A binder for this site on a ketopantoate reductase family protein from Coriobacteriia has to satisfy two kinds of chemistry at once. The largely helical surface mixes aromatic and aliphatic side chains, which need nonpolar cover, with charged groups, many of them acidic, which need a partner if they lose contact with water.

The target sequence was: MARAGISHAIEADIRRRQWIKFMLNVGLNQTCMVFGGTYGSIVAPGEQNRCFIAAMREAIAVARAEGVDLDEDDLLQMVSMVESLDPAGMPSMAQDRINRKRSEVDQFAGTVIRLADRHGILVPQNRYLYSRVAQIEAAYMDELDEGLRWE

The starting nanobody was: QVKLEESGGGSVQAGGSLRLSCAASGHIAVILYGGWFRQVPGKEREGVARINAVTGRTWYADSVRDRFTISQDNAKNTVYLQMNSLKLEDTAIYYCTLELVLYSGPRLRYDVWGQGTQVTVSS

Predicted complex (target, then binder):
């Protein structure tokens, strides 16, 4: 019984850390892709920063509805972590845009939207990010296809 | 959930013109691609024209190039096909198709097809 209690605490801690990583990816990766940003530009005051923060707050709301106790302190810790990175660096989805590859938007904003719909939570920032990423992908995926591809 | 309303078909004499319209209704966030296919009964559908709604890039089948023009009005969620210098061989059922993103639902990306509209060209 004591080992079962420790195992549940370990599983809960792992799940919480996975959700913090998800929150960061939702905000950082998608916003950098949409704005063509870097770690430096996303933490600078302005529209990119506001989008970054809002998208993560939406992920917090969804996490809490899923029973994971994320809060503003977790968000602020992740912002501080990004501030410590190479300001010229960029996350994987911004690299996907430069390399004209299919992004993980369905796994990030798509997941936030699906869970938000289930819980009746408003996630306008993630809906915006989903649509903008889809448009950016359509623009460069068309350049990769040499003709009409209609299923 | 998403419905396409096709219009503008009908009968016209060879050398005439028609304009097809395809209006999408529903909770649509954006249109990514629009296009038109046509089908003569007993034959496979063939692509006629396609537009990338994000970039404006277009494609046309060789048989309609310089006679047909595809265009869009994103504010109205509508794609158009202007068909000029119509020939007898343009007689077919014309189908609109859109690839789009929805605001909500179990699936956010959809390829949607219209019901088809008849175009008949006579001499």
């Amino acid at each position: 019984m004591a080992r079962a209690g420790i195992s549940h605490a370990i599983e809960a801690d792992i799940r919480r850390r996975q959700w913090i990583k998800f929150m960061l990816n939702v905000g950082l990766n998608q916003t950098c892709m949409v704005f063509g940003g870097t770690y430096g530009s996303i933490v600078a005051p302005g529209e990119q920063n506001r989008c970054f923060i809002a998208a993560m707050r939406e992920a917090i709301a969804v996490a809490r509805a899923e029973g994971v106790d994320l809060d503003e302190d977790d968000l602020l810790q992740m912002v501080s972590m990004v501030e410590s990175l190479d300001p010229a660096g960029m996350p994987s989805m911004a690299q996907d845009r430069i390399n004209r590859k299919r992004s993980e938007v369905d796994q990030f904003a798509g997941t936030v939207i699906r869970l938000a719909d289930r819980h009746g939570i408003l996630v306008p920032q993630n809906r915006y990010l989903y649509s903008r990423v889809a448009q950016i992908e359509a623009a460069y995926m068309d350049e990769l296809d040499e003709g009409l591809r209609w299923e | 959930q998403v419905k396409l309303e096709e219009s503008g078909g009908g009968s016209v004499q060879a050398g005439g013109s028609l304009r097809l319209s395809c209006a999408a209704s529903g909770h649509i966030a954006v249109i990514l691609y629009g296009g038109w296919f046509r089908q003569v009964p007993g034959k496979e559908r063939e692509g006629v024209a396609r537009i990338n709604a994000v970039t404006g890039r277009t494609w046309y089948a060789d048989s309609v190039r310089d006679r047909f023009t595809i265009s869009q009005d994103n504010a109205k969620n509508t794609v158009y096909l202007q068909m000029n210098s119509l020939k007898l061989e343009d007689t077919a059922i014309y189908y609109c198709t859109l690839e789009l993103v929805l605001y909500s639902g179990p699936r956010l990306r959809y390829d949607v097809w219209g019901q088809g509209t008849q175009v008949t060209v006579s001499s």

All structures and effects on binding described here came from computational prediction, and none was measured in a laboratory. Residues are numbered sequentially along each chain, without an antibody numbering scheme.

At the start, the binder's CDR1 lay over target residues Ala134, Gln135 and Ala138, its CDR2 reached target Asp142 and the loop holding Leu148 and Trp150, and its CDR3 covered target Ile113 and Tyr130. Each design altered the best design so far and was compared with it.

The first design made the change D111L in CDR3, where the aspartate had no stable contact with the target. It was predicted to strengthen binding and was carried forward. The leucine found no stable partner either, so direct contacts did not explain the gain. Removing a negative charge near an acidic surface may have helped.

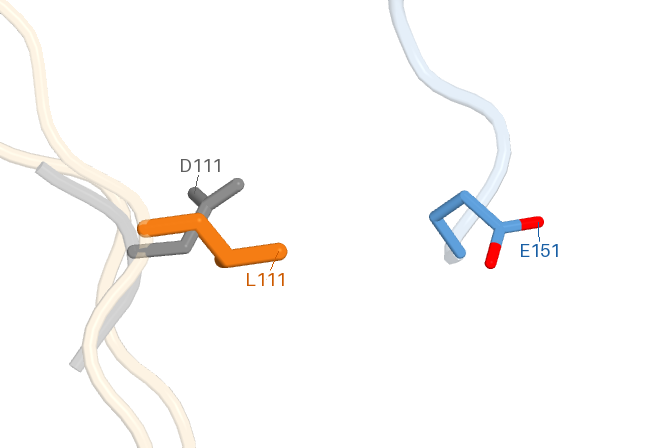
D111L is shown near target Glu151, with the old side chain in gray, the new one in orange and the target in blue. In every panel, a dashed line is a polar contact in that particular model; a bond that most other predictions lack is treated as absent in the text.

L108Q replaced a CDR3 leucine that rested against target Ile113 and Tyr130. The calculation disfavored it. The glutamine held no lasting contact and the binder shifted: its Ala29 moved onto target Tyr130 and Ser131, while its Leu32 left target Ala134 and Gln135. A polar amide was probably a poor cover for this hydrophobic patch.

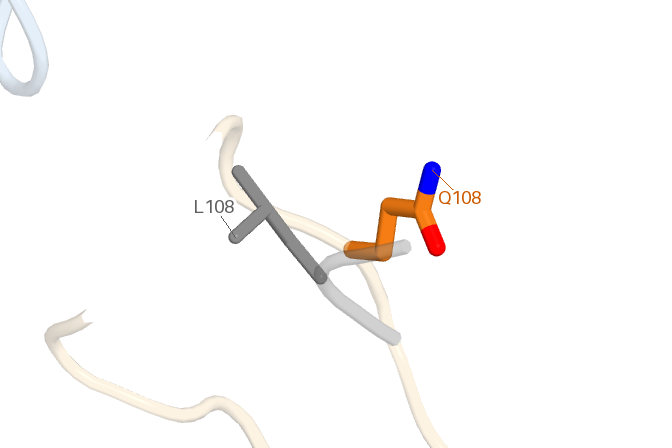
L108Q is shown with the old binder laid onto the new pose, and no target residue is close enough to be drawn.

In CDR2, R57K exchanged an arginine that by then only grazed target Asp142 and Glu143. The change was predicted to be neutral and was not kept. The lysine lay against Asp142 and hydrogen-bonded to its backbone, so either cation seemed acceptable beside these acids.

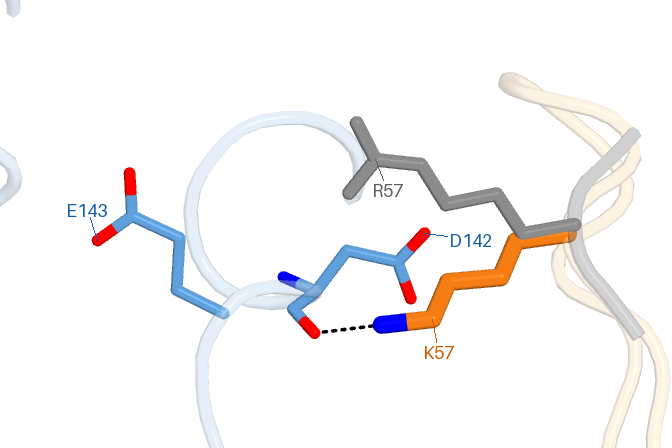
R57K is shown with target Asp142 and Glu143.

The next design combined A29P+Y33E+Y103L. In CDR1, Ala29 had brushed target Ser131, and Tyr33 had contacted target Ala138 and Leu148, with a hydrogen bond to the Ala138 backbone. In CDR3, the backbone of Tyr103 had bonded to target Arg127. Together the changes were predicted to weaken binding. The proline made no stable contact, and the leucine kept the backbone bond. The glutamate still touched Leu148 but lost Ala138 and brought its charge close to target Asp142. Repulsion was a plausible cause, although no change was isolated.

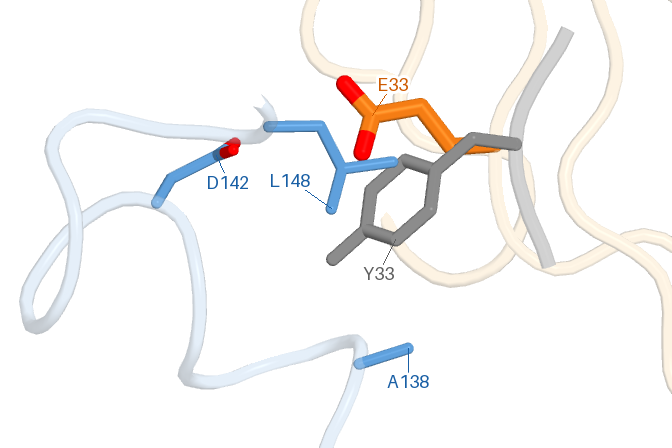
Y33E is shown with target Ala138, Asp142 and Leu148.

Y33G removed that same CDR1 side chain, which bonded to the backbone of target Ala138 and leaned on Ala138 and Leu148. This was predicted to be beneficial, and it became the best design so far. The glycine had no lasting contact, but the binder's Arg109 gained a salt bridge with target Asp106. The bulky ring may have kept neighboring residues from settling, a cost that its own contacts did not repay.

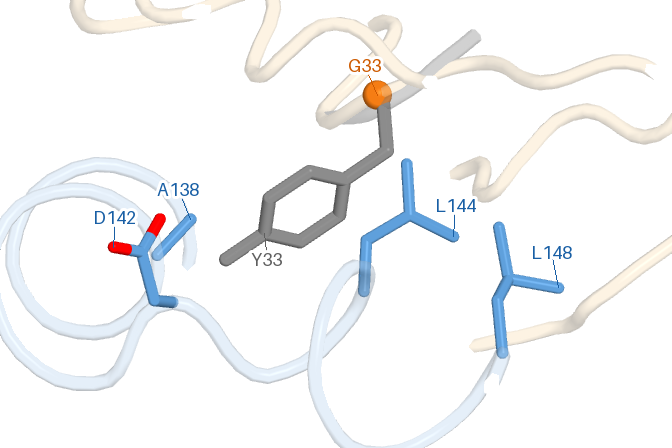
Y33G is shown with target Ala138, Asp142, Leu144 and Leu148.

E99A shortened a CDR3 glutamate that had no consistent partner on the target. The calculation strongly disfavored it, and no reliable binding pose emerged. The contacts offered no explanation, though the glutamate might have supported the loop's shape in this sequence.

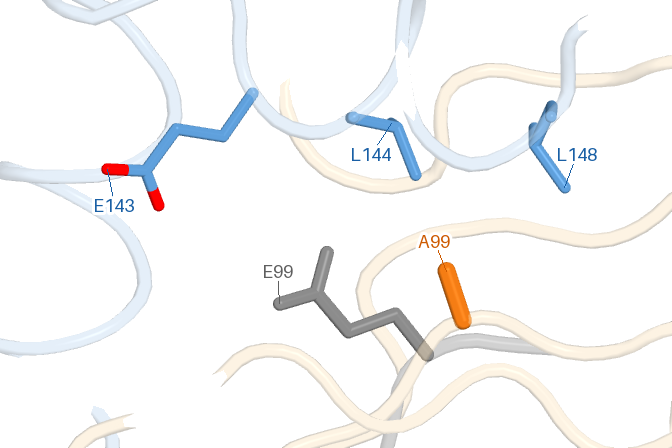
E99A is shown with target Glu143, Leu144 and Leu148.

Y103R replaced the CDR3 tyrosine whose backbone bonded to target Arg127 and which now also packed against that residue. Binding was predicted to weaken. The arginine preserved the backbone bond but lost the packing, perhaps because a cation suited the neighboring arginine less well than an aromatic ring did.

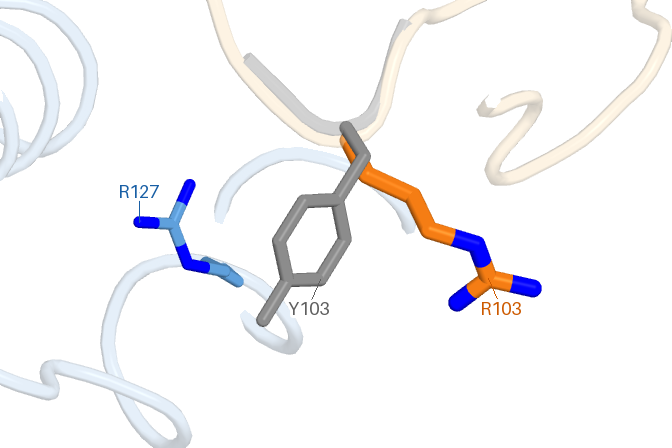
Y103R is shown with target Arg127.

G35V+T55R+S104G touched all three loops. Gly35 had no stable contact, Thr55 sat on target Ala139, and Ser104 skimmed target Asp117 and Arg127. The combination was predicted to be very harmful. On the target, the valine reached Trp150, the arginine met Glu143 and the Ala139 backbone, and the glycine grazed Asp106 and Tyr130. However, the pose moved, and the binder's Leu32, Asn52 and Val54 lost contacts along the target helix bearing Ala134, Gln135 and Ala138. The new contacts apparently came at the expense of a better overall fit.

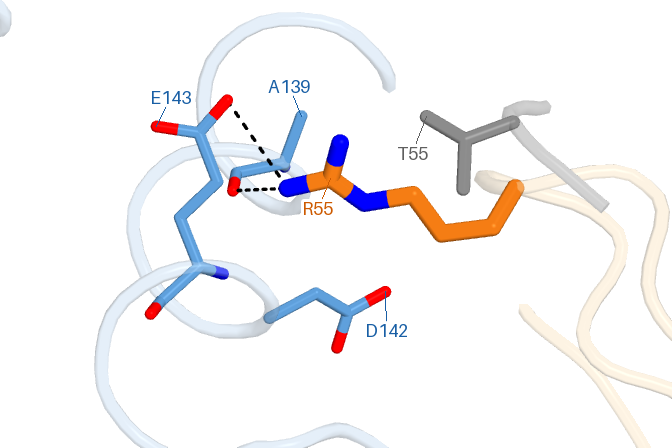
T55R is shown with target Ala139, Asp142 and Glu143.

Another design carried N52I+R109L+L111D. Asn52 in CDR2 had bonded to the backbone of target Ala138. Arg109 in CDR3, though close to target Arg102, had formed salt bridges with target Asp106 and Glu137, and had both packed against and hydrogen-bonded to target Tyr130. Leu111 had by now settled on target Leu148. The set was predicted to be severely deleterious, leaving no credible pose. Each change removed the chemistry behind an existing contact, so the blame could not be divided.

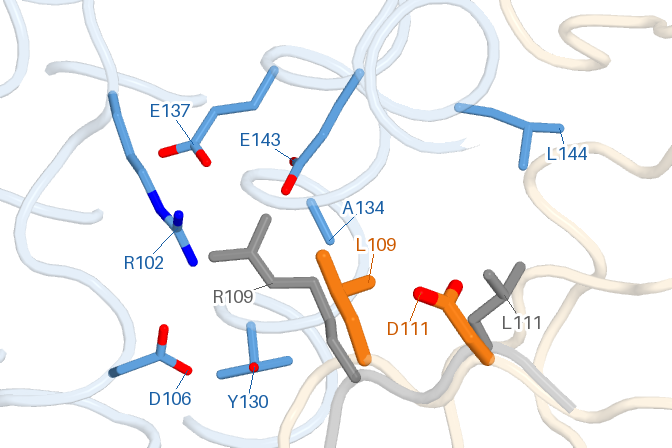
R109L and L111D are shown laid onto the earlier design's pose, with target residues including Asp106, Tyr130, Glu137 and Leu144.

R109N altered only the arginine that linked target Asp106, Glu137 and Tyr130. It was disfavored by the calculation. The asparagine just reached Tyr130, and the binder's Arg57 lost a salt bridge to target Asp142. A short, neutral side chain presumably could neither span the distance to the acids nor complement their charge.

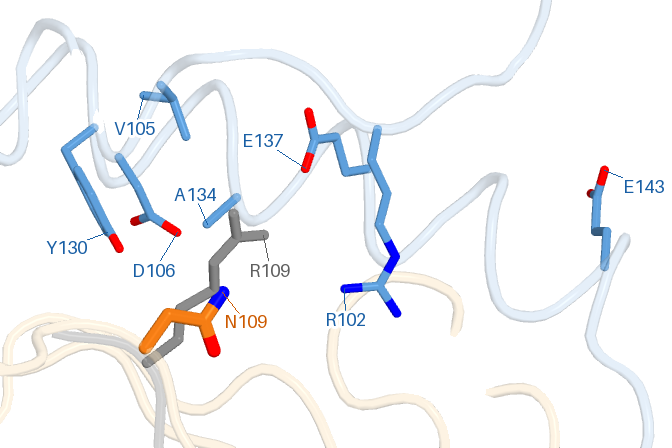
R109N is shown among target residues including Arg102, Asp106, Tyr130 and Glu137.

L111A trimmed the CDR3 leucine that lay on target Leu148. This was predicted to weaken binding greatly. The alanine lost that contact, the binder's Arg109 lost its bonds to target Asp106 and Tyr130, and its Arg57 lost the bridge to target Asp142. Since leucine had also outperformed aspartate here, nonpolar bulk probably mattered, and may have steadied the rest of the interface.

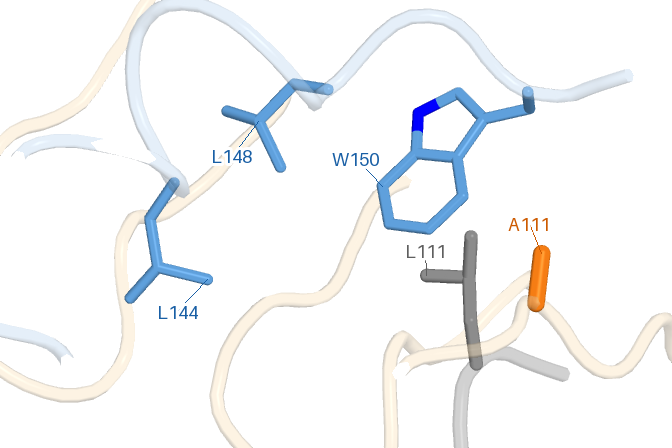
L111A is shown with target Leu144, Leu148 and Trp150.

R109M put a long, uncharged side chain in place of the arginine held by target Asp106, Glu137 and Tyr130. The predicted effect was very harmful. Methionine still packed against Tyr130 but made neither the salt bridges nor the hydrogen bond. Together with the asparagine result, this suggested that the position needed positive charge as well as reach.

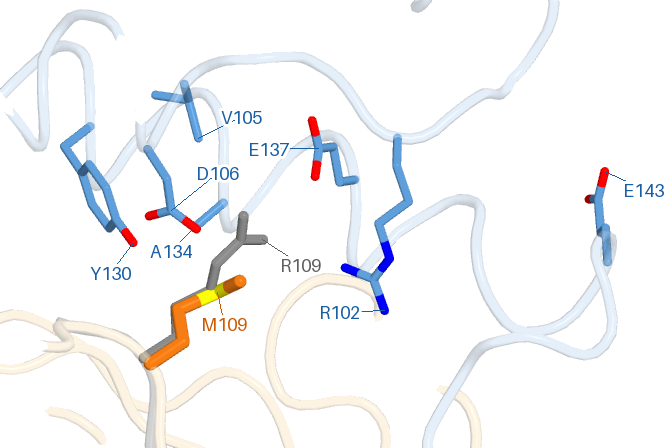
R109M is shown among target residues including Arg102, Asp106, Tyr130 and Glu137.

The design A29S+E99A+Y103R changed the CDR1 alanine that brushed target Ser131, the CDR3 glutamate without a stable partner, and the CDR3 tyrosine on target Arg127. The calculation favored it, and all three changes were carried forward. Ser29 hydrogen-bonded to Ser131, Ala99 lightly touched target Glu143 and Leu144, and Arg103 kept the backbone bond to Arg127. The binder's Arg109 gained packing against target Arg102, while its Arg57 lost the bridge to target Asp142. The serine's new bond may have helped, but A29S was never tested alone. Because the other two changes had each been unfavorable singly, their effects evidently depended on context.

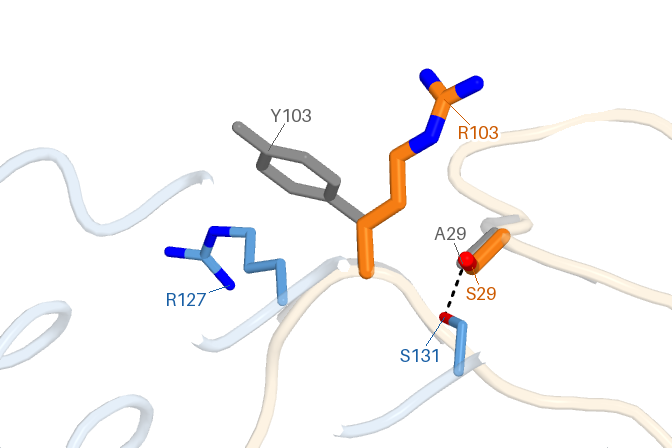
Y103R and A29S are shown with target Arg127 and Ser131.

S29P+G33S+V54R replaced the serine bonded to target Ser131, the glycine that grazed target Leu144, and the CDR2 valine resting on target Gln135 and Ala139. These changes were predicted to be highly deleterious, and no dependable pose was found. Proline could not supply the hydroxyl, and the other two changes added bulk close to the target. Any of them could have been responsible.

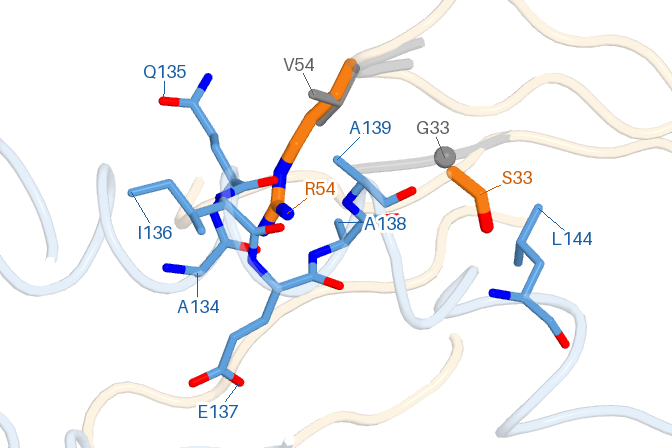
V54R and G33S are shown laid onto the earlier design's pose, with target residues including Gln135, Ala138, Ala139 and Leu144.

G35Q added a side chain in CDR1 where glycine had only slight contact with target Leu144 and Trp150. It was predicted to be harmful. The glutamine scarcely touched target Leu148. Although the binder's Ala99 gained contact with Trp150, its Arg50 lost salt bridges to target Asp142 and Asp145. The added bulk probably disturbed the fit against this part of the target.

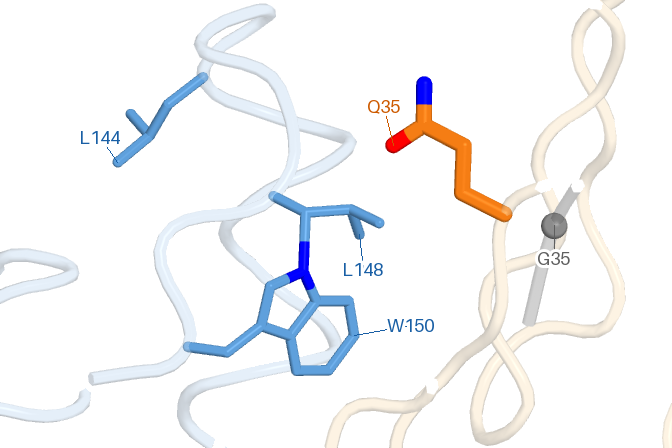
G35Q is shown with target Leu144, Leu148 and Trp150.

G34D changed the neighboring CDR1 glycine, which also lay at the edge of contact with target Leu144. The calculation disfavored it heavily and produced no trustworthy pose. A carboxylate may have been both too large and wrongly charged beside a leucine flanked by acidic residues.

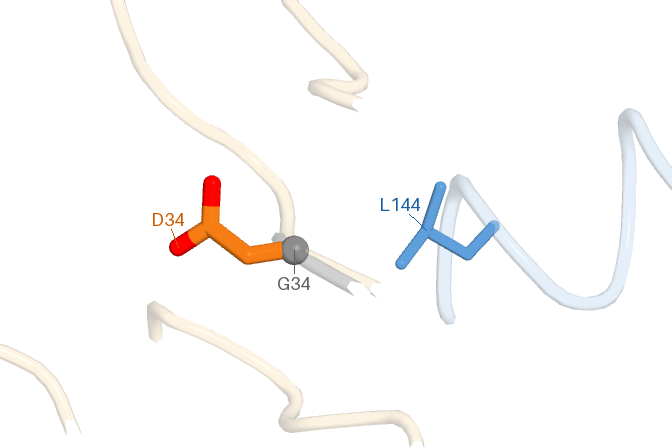
G34D is shown laid onto the earlier design's pose, with target Leu144.

In V54Y+T55W+A99E, the CDR2 valine had covered target Gln135 and Ala139, the threonine had sat on Ala139, and the CDR3 alanine had grazed target Glu143 and Leu144. Binding was predicted to weaken sharply. The tyrosine packed against target Arg132 and Gln135 and hydrogen-bonded to Arg132, the tryptophan stayed on Ala139, and the glutamate brushed target Ala138. The pose shifted, pulling the binder's Val30 off Gln135 and its Arg50 off target Leu144 and Asp145. The large rings may have displaced the binder, but the restored charge could also have contributed.

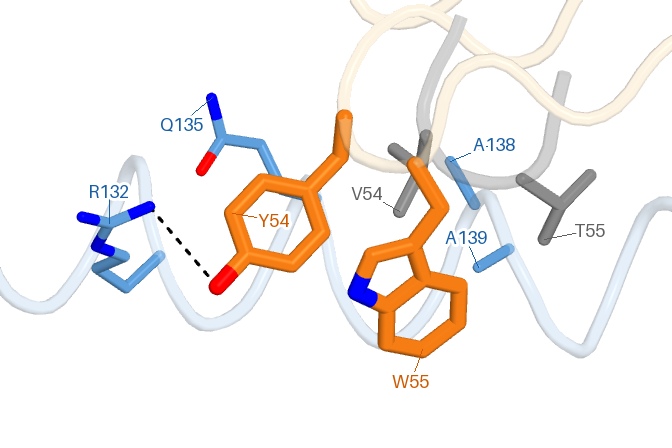
V54Y and T55W are shown with target Arg132, Gln135, Ala138 and Ala139.

The best design overall carried A29S+Y33G+E99A+Y103R+D111L. It had a confidently modelled interface and was predicted to bind far more strongly than the starting nanobody.

Its sequence was: QVKLEESGGGSVQAGGSLRLSCAASGHISVILGGGWFRQVPGKEREGVARINAVTGRTWYADSVRDRFTISQDNAKNTVYLQMNSLKLEDTAIYYCTLALVLRSGPRLRYLVWGQGTQVTVSS

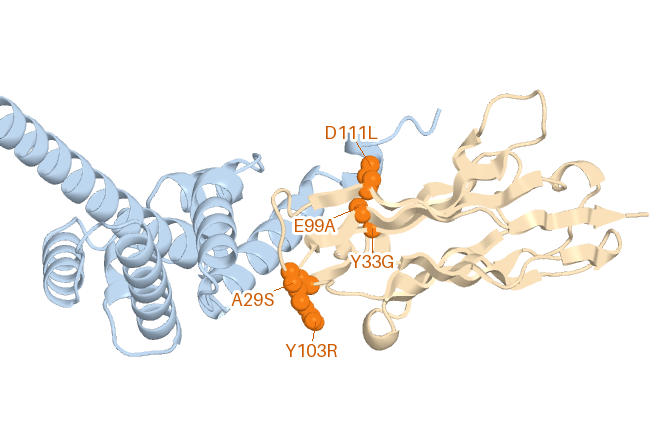
The final complex is shown with the target in pale blue, the binder in pale orange and the side chains that differ from the start as orange spheres.

The predictions favored an interface built on nonpolar anchors and well-placed cations, with the clearest evidence in CDR3. The binder's Leu108 covered target Ile113 and Tyr130, and its Leu111 covered target Gly147 and Leu148. Its Arg109 bonded to target Tyr130 and, in the final model, bridged target Asp106, Glu137 and Glu143. The binder's Arg50 paired with target Asp142 and Asp145, while its Phe37, Trp59 and Trp113 lined the target loop around Leu148 and Trp150, although none of these four was varied.

Elsewhere, the predictions favored small residues: glycine at binder positions 33 to 35 and, on the less direct evidence of combined changes, Val54 and Thr55 against target Ala139. Ser29 and Asn52 supplied hydrogen bonds to target Ser131 and Ala138, and binder position 57 accepted arginine or lysine. Ala99 and Arg103 were favored only as a set with Ser29. The calculations argued against shrinking the leucine anchors or making them polar, removing the charge at position 109, placing acids near the target's acidic stretch, and adding bulk that won local contacts while moving the whole binder.